# Designing a minibinder against a Chamaesiphon Hfq-related protein

The target is an Hfq-related RNA-binding protein from an unclassified Chamaesiphon, possibly a single domain of it: MSELDVNLPSTRQTQGSIKDKIEVSIKLLTGDVFVGRIVWQDPQCLFFTDTNDRKTLISRRAIAYIQYQ

The starting design is a 93-residue minibinder: SNIRLIVSPRELIEFVRSLASKIPGVSYEEFRRRVLAAKSEKEIRRLAIMLAKGQGVLEPDEDDEEAWSEDAKEIIEEFVEILKVFKEIILNQ

The site lies mostly on the target's β-strands, which offer nonpolar side chains such as F34, V39, W40, F47 and L57 among charged ones such as R37, D42, R54 and K55. All structures and changes in binding are computed predictions, unconfirmed by measurement. The starting design has no reliably predicted pose on the target.

## 1. F15M

With F15M, the binder is predicted to bind about as tightly as the starting design. A flexible nonpolar side chain replaces an aromatic one in helix 1. Neither version docks convincingly, so there are no contacts to compare, and F15 stays.

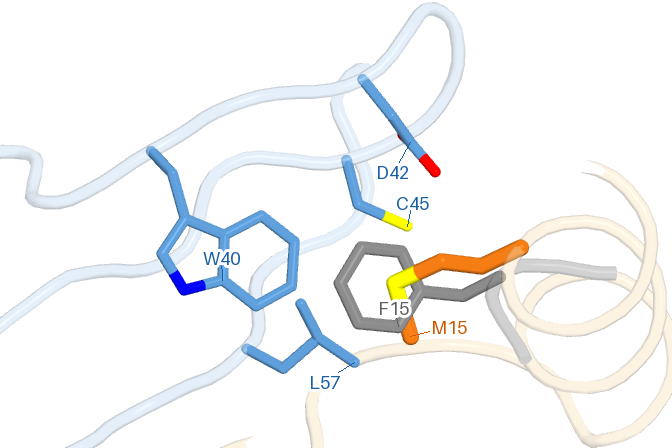
F15M near target W40, D42, C45 and L57, with the old side chain in gray, the new one in orange and target residues in blue. The close-ups each come from a single predicted structure, whose polar contacts are dashed; the text goes by what most predictions agree on, which may be fewer bonds.

## 2. D71F

The computed verdict on D71F is reduced binding. Helix 4 trades a negative charge for an aromatic ring, but the pose remains too uncertain to explain the loss. D71 is kept.

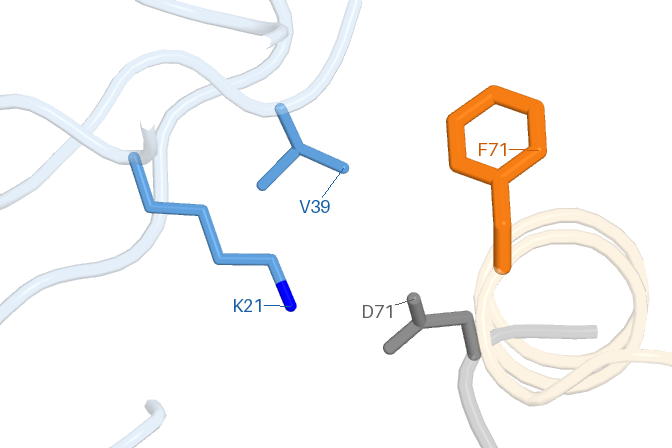
D71F with target K21 and V39.

## 3. N2H

With N2H, predicted affinity stays about where it was. This polar swap in the N-terminal loop leaves the docking unresolved and is not carried forward.

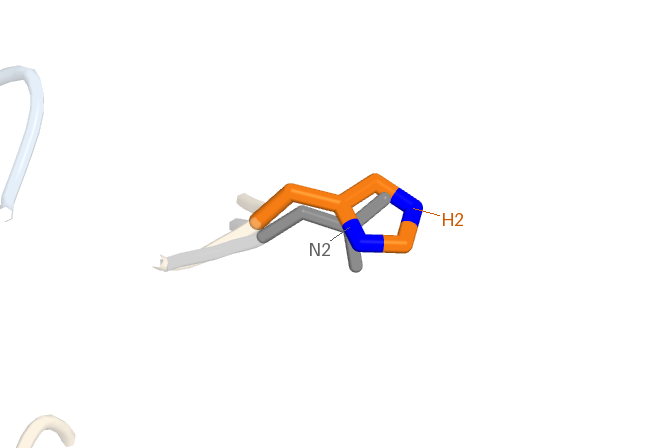
N2H, with no target residue close enough to be drawn.

## 4. E74M

The modelled outcome of E74M is a loss of binding. The mutation removes a carboxylate from helix 4, and again no dependable pose shows why that hurts. The starting sequence remains the best design so far.

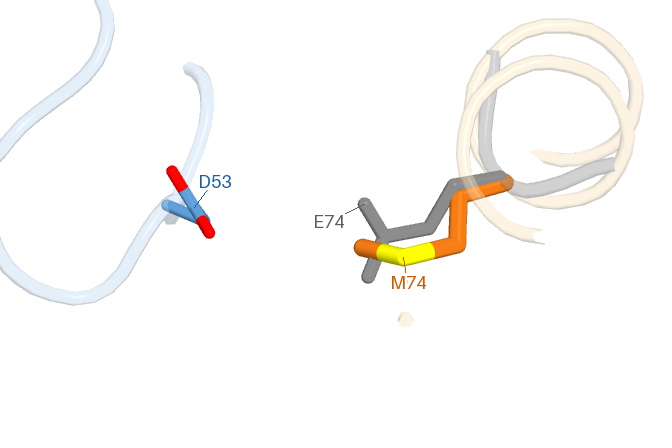
E74M with target D53, the old binder overlaid on the new pose.

## 5. E78S

With E78S, the binder is predicted to bind far more tightly. A well-defined pose emerges, in which S78 of helix 4 hydrogen-bonds to target W40 and rests against target F47. Glutamate may have been a poor fit because covering a charge with this aromatic surface costs it its surrounding water. E78S becomes the best design so far.

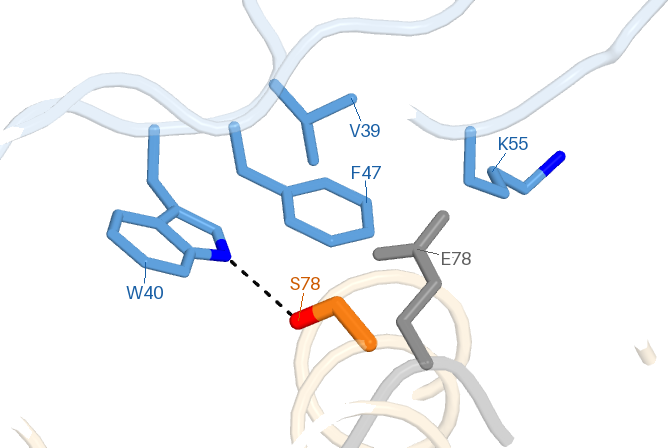
E78S with target V39, W40, F47 and K55.

## 6. E74D

The computed verdict on E74D is sharply reduced binding. In the docked binder, E74 forms a salt bridge with target R37 and lies against target V39. Aspartate, one methylene shorter, keeps the bridge but loses V39.

Elsewhere, binder K22 gains a salt bridge to target E3, while binder R4 loses its hydrogen bond to target T56 and binder F15 parts from target C45. Charge alone seems insufficient at position 74, and glutamate's reach may help seat the binder. E74 stays.

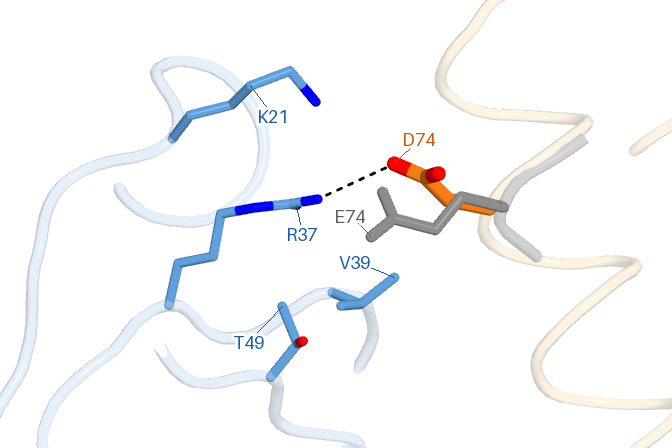
E74D with target K21, R37, V39 and T49.

## 7. R4Y

With R4Y, predicted affinity falls. R4, in the binder's first strand, pairs through its backbone with target K55 and L57. Its side chain touches target F34 and T56, hydrogen-bonds to T56 and forms a salt bridge with target D50, although it sits near the like charge of target R54.

Tyrosine preserves the backbone pairing and T56 packing, and it both touches and hydrogen-bonds to R54. It gives up F34, the salt bridge and the T56 hydrogen bond, which together apparently outweigh any relief from repulsion. R4 is retained.

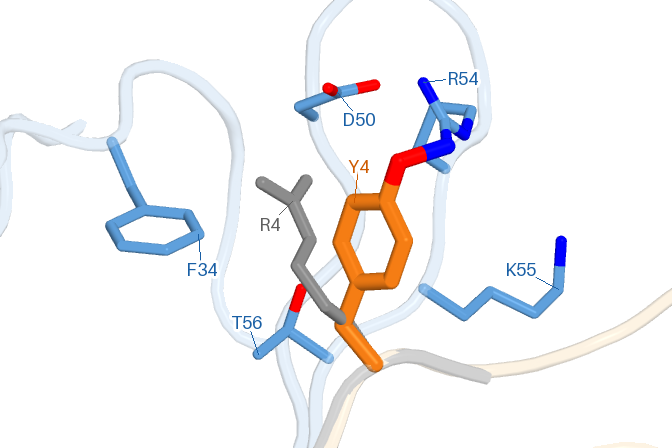
R4Y with target F34, D50, R54, K55 and T56.

## 8. E74R

The modelled outcome of E74R is a large loss of binding. Where glutamate paired with target R37 and covered target V39, arginine brings a positive charge, and the binder no longer docks reliably. Repulsion from R37 is a plausible cause. Together with methionine and aspartate, this suggests that position 74 needs both glutamate's charge and its length, so E74 is kept.

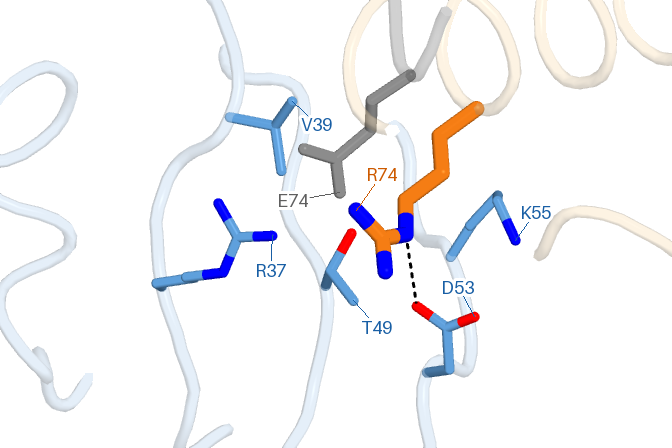
E74R with target R37, V39, T49, D53 and K55.

## 9. I3L

With I3L, the binder is predicted to bind more tightly. In the loop before the first strand, isoleucine touches target F47 and K55, and leucine extends this to T56. Binder N2 gains a backbone hydrogen bond to target R54, while binder R4 loses its hydrogen bond to target T56.

Moving the side-chain branch away from the backbone may let this segment settle better against the target strand. The best design so far now carries E78S and I3L.

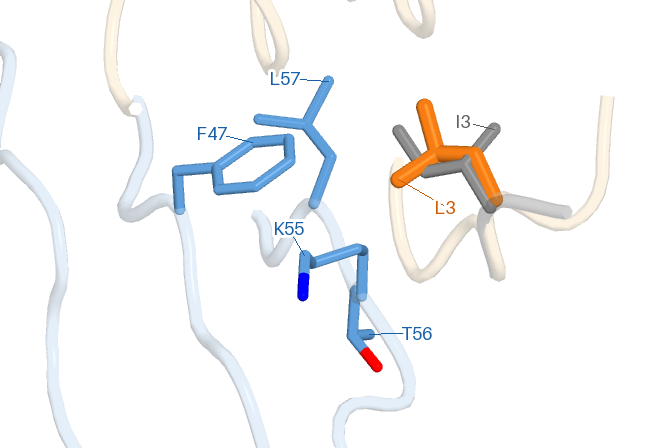
I3L with target F47, K55, T56 and L57.

## 10. F15T

The computed verdict on F15T is essentially unchanged binding. Phenylalanine spans target W40, D42 and C45, whereas the small threonine reaches only W40. Binder N2 also loses its bond to target R54, and binder L5 its contact with target L57. The contacts do not explain why these losses cost so little, but as with methionine, the ring seems dispensable. With no gain, F15 stays.

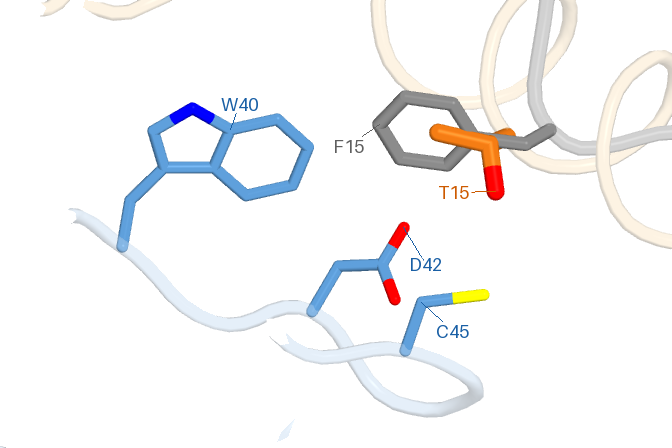
F15T with target W40, D42 and C45.

## 11. V7M

With V7M, predicted affinity rises. Valine, in the loop after the first strand, touches target L57, I58 and S59. Methionine keeps L57 and S59 and exchanges I58 for C45. Binder L3 also picks up target L57, while binder N2 loses its backbone bond to target R54.

The longer, flexible side chain probably fills the nonpolar space toward C45 better. V7M joins the best design so far.

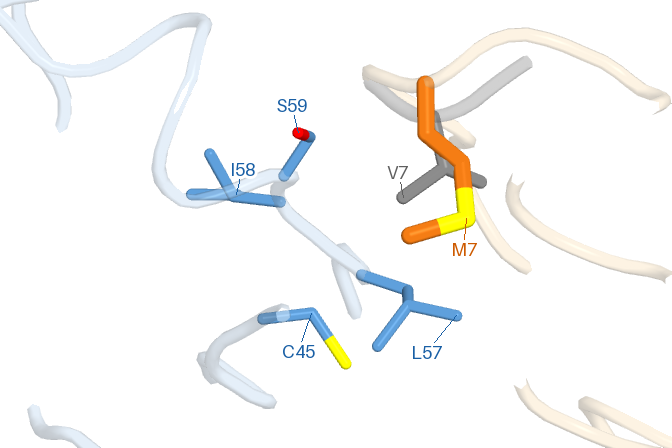
V7M with target C45, L57, I58 and S59.

## 12. L3M

The modelled outcome of L3M is little change in binding. Methionine keeps leucine's contacts with target F47, K55 and L57 but drops T56. That contact therefore seems an unlikely explanation for leucine's earlier gain. What leucine and methionine share, unlike isoleucine, is a nonpolar chain with no β-branch. L3 stays.

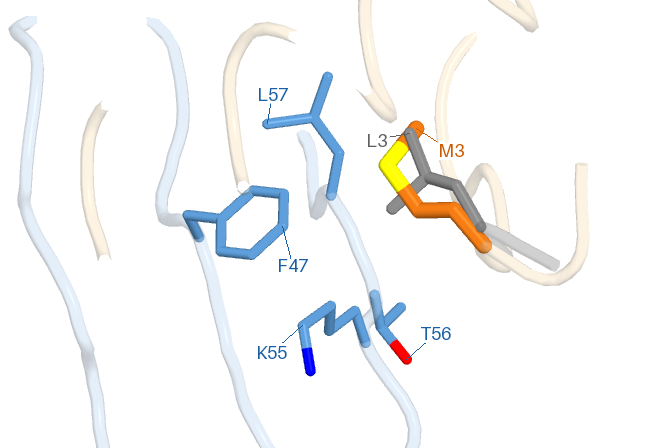
L3M with target F47, K55, T56 and L57.

## 13. F79H

With F79H, the binder is expected to bind about as tightly as before. Both rings lie against target W40 from helix 4, so this contact appears to tolerate a smaller, more polar ring. F79 is retained.

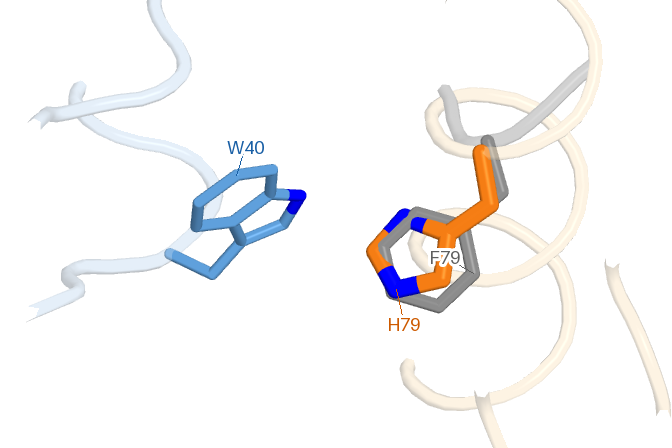
F79H with target W40.

## 14. I82R

The computed verdict on I82R is greatly reduced binding. From helix 4, isoleucine nestles among target W40, F47 and L57, and with arginine no trustworthy pose remains. A long, charged side chain is probably hard to bury in this hydrophobic cluster. I82 stays.

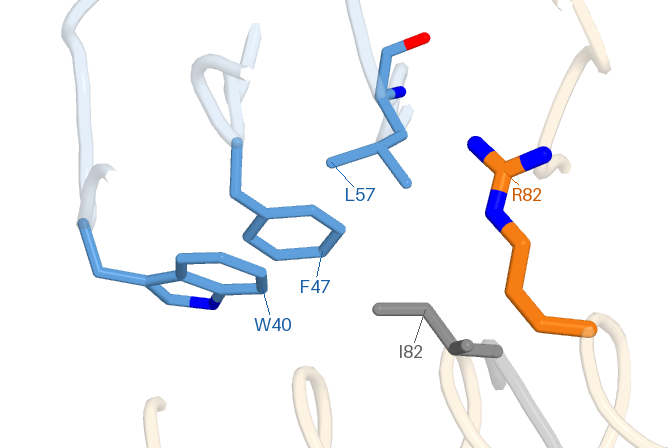
I82R with target W40, F47 and L57.

## 15. S78F

With S78F, predicted affinity holds roughly steady. Phenylalanine gives up serine's hydrogen bond to target W40, keeps F47 and adds V39, F48 and K55. Neighboring contacts rearrange: binder F15 and I82 leave target W40, binder Q55 reaches it, and binder L3 leaves target F47. Binder F15 gains target F47 and L57.

Since two such different side chains perform alike, the benefit of E78S probably owes more to removing glutamate than to serine's size or hydrogen bond. S78 is kept.

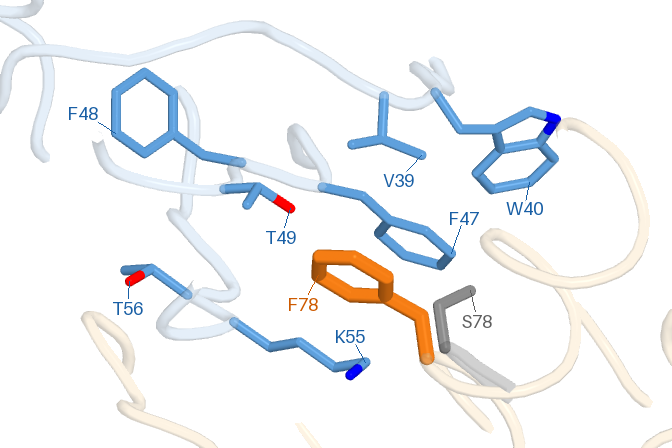
S78F with target V39, W40, F47, F48, T49, K55 and T56.

## 16. I90L

The modelled outcome of I90L is no real change in binding. Neither isomer makes lasting contact with the target from the end of helix 4, which fits the neutral result. I90 stays.

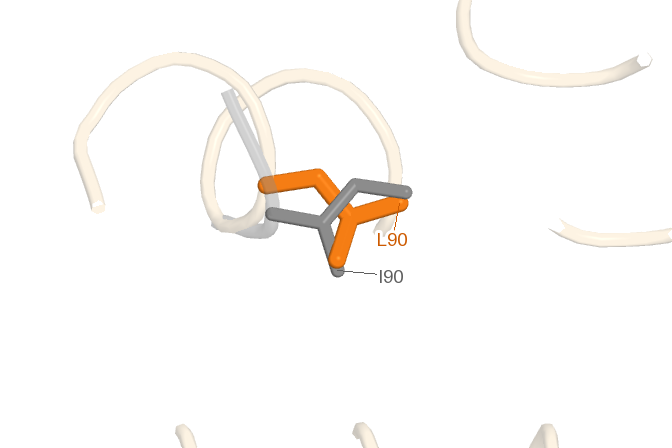
I90L, with no target residue near enough to be drawn.

## 17. S21T

With S21T, the binder is predicted to bind much as before. The mutation adds a methyl group in helix 1, where neither residue touches the target consistently. It is not adopted.

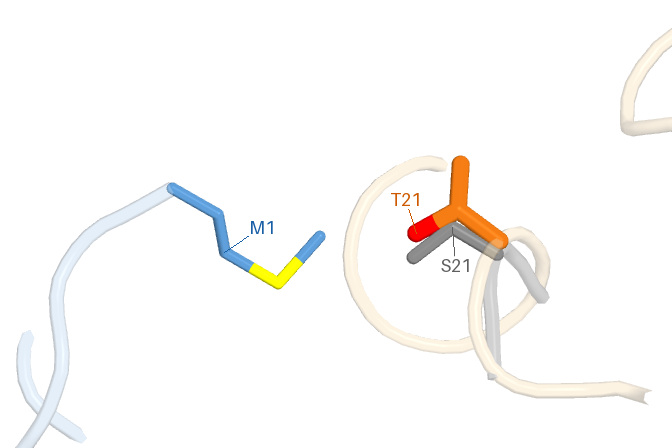
S21T with target M1.

## The final design

The best design overall combines E78S, I3L and V7M. It has a well-defined modelled interface and is predicted to bind far better than the start.

Its sequence is: SNLRLIMSPRELIEFVRSLASKIPGVSYEEFRRRVLAAKSEKEIRRLAIMLAKGQGVLEPDEDDEEAWSEDAKEIIESFVEILKVFKEIILNQ

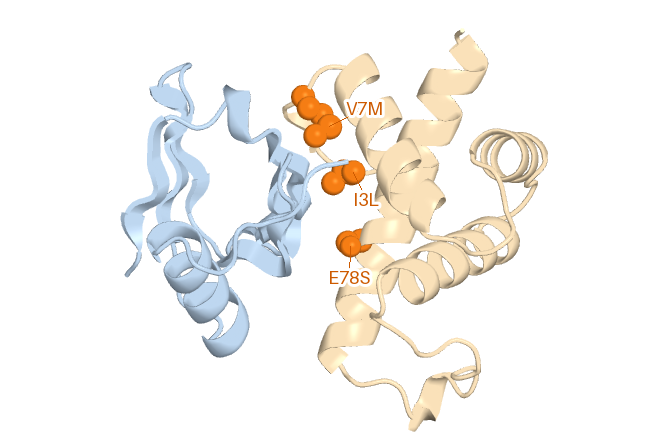
The final complex, with the target in pale blue, the binder in pale orange and the side chains that differ from the start as orange spheres.

## What this target wants from a binder

The predictions favor a short strand paired with the target's sheet, alongside a helix covering the target's W40, F47 and L57 patch.

In the strand, binder R4 and I6 make backbone hydrogen bonds along target K55, L57 and S59. Arginine is preferred to tyrosine at position 4. I6, which was not varied, also covers target L28, F34 and I58. On either side, the models favor nonpolar residues without a β-branch: leucine or methionine at position 3, and methionine at 7.

On helix 4, they favor hydrophobic isoleucine at 82, an uncharged residue such as serine or phenylalanine at 78, and glutamate at 74 to reach both R37 and V39 on the target. D71, which forms a salt bridge with target K21 in the final model, is also worth keeping. Binder I75 and F79 add cover over target W40. Positions 2, 15, 21, 79 and 90 tolerate the substitutions tried without benefiting.

The changes to avoid, according to the predictions, are glutamate at 78 or arginine at 82 against the hydrophobic patch, and any shortening, neutralizing or charge reversal of E74.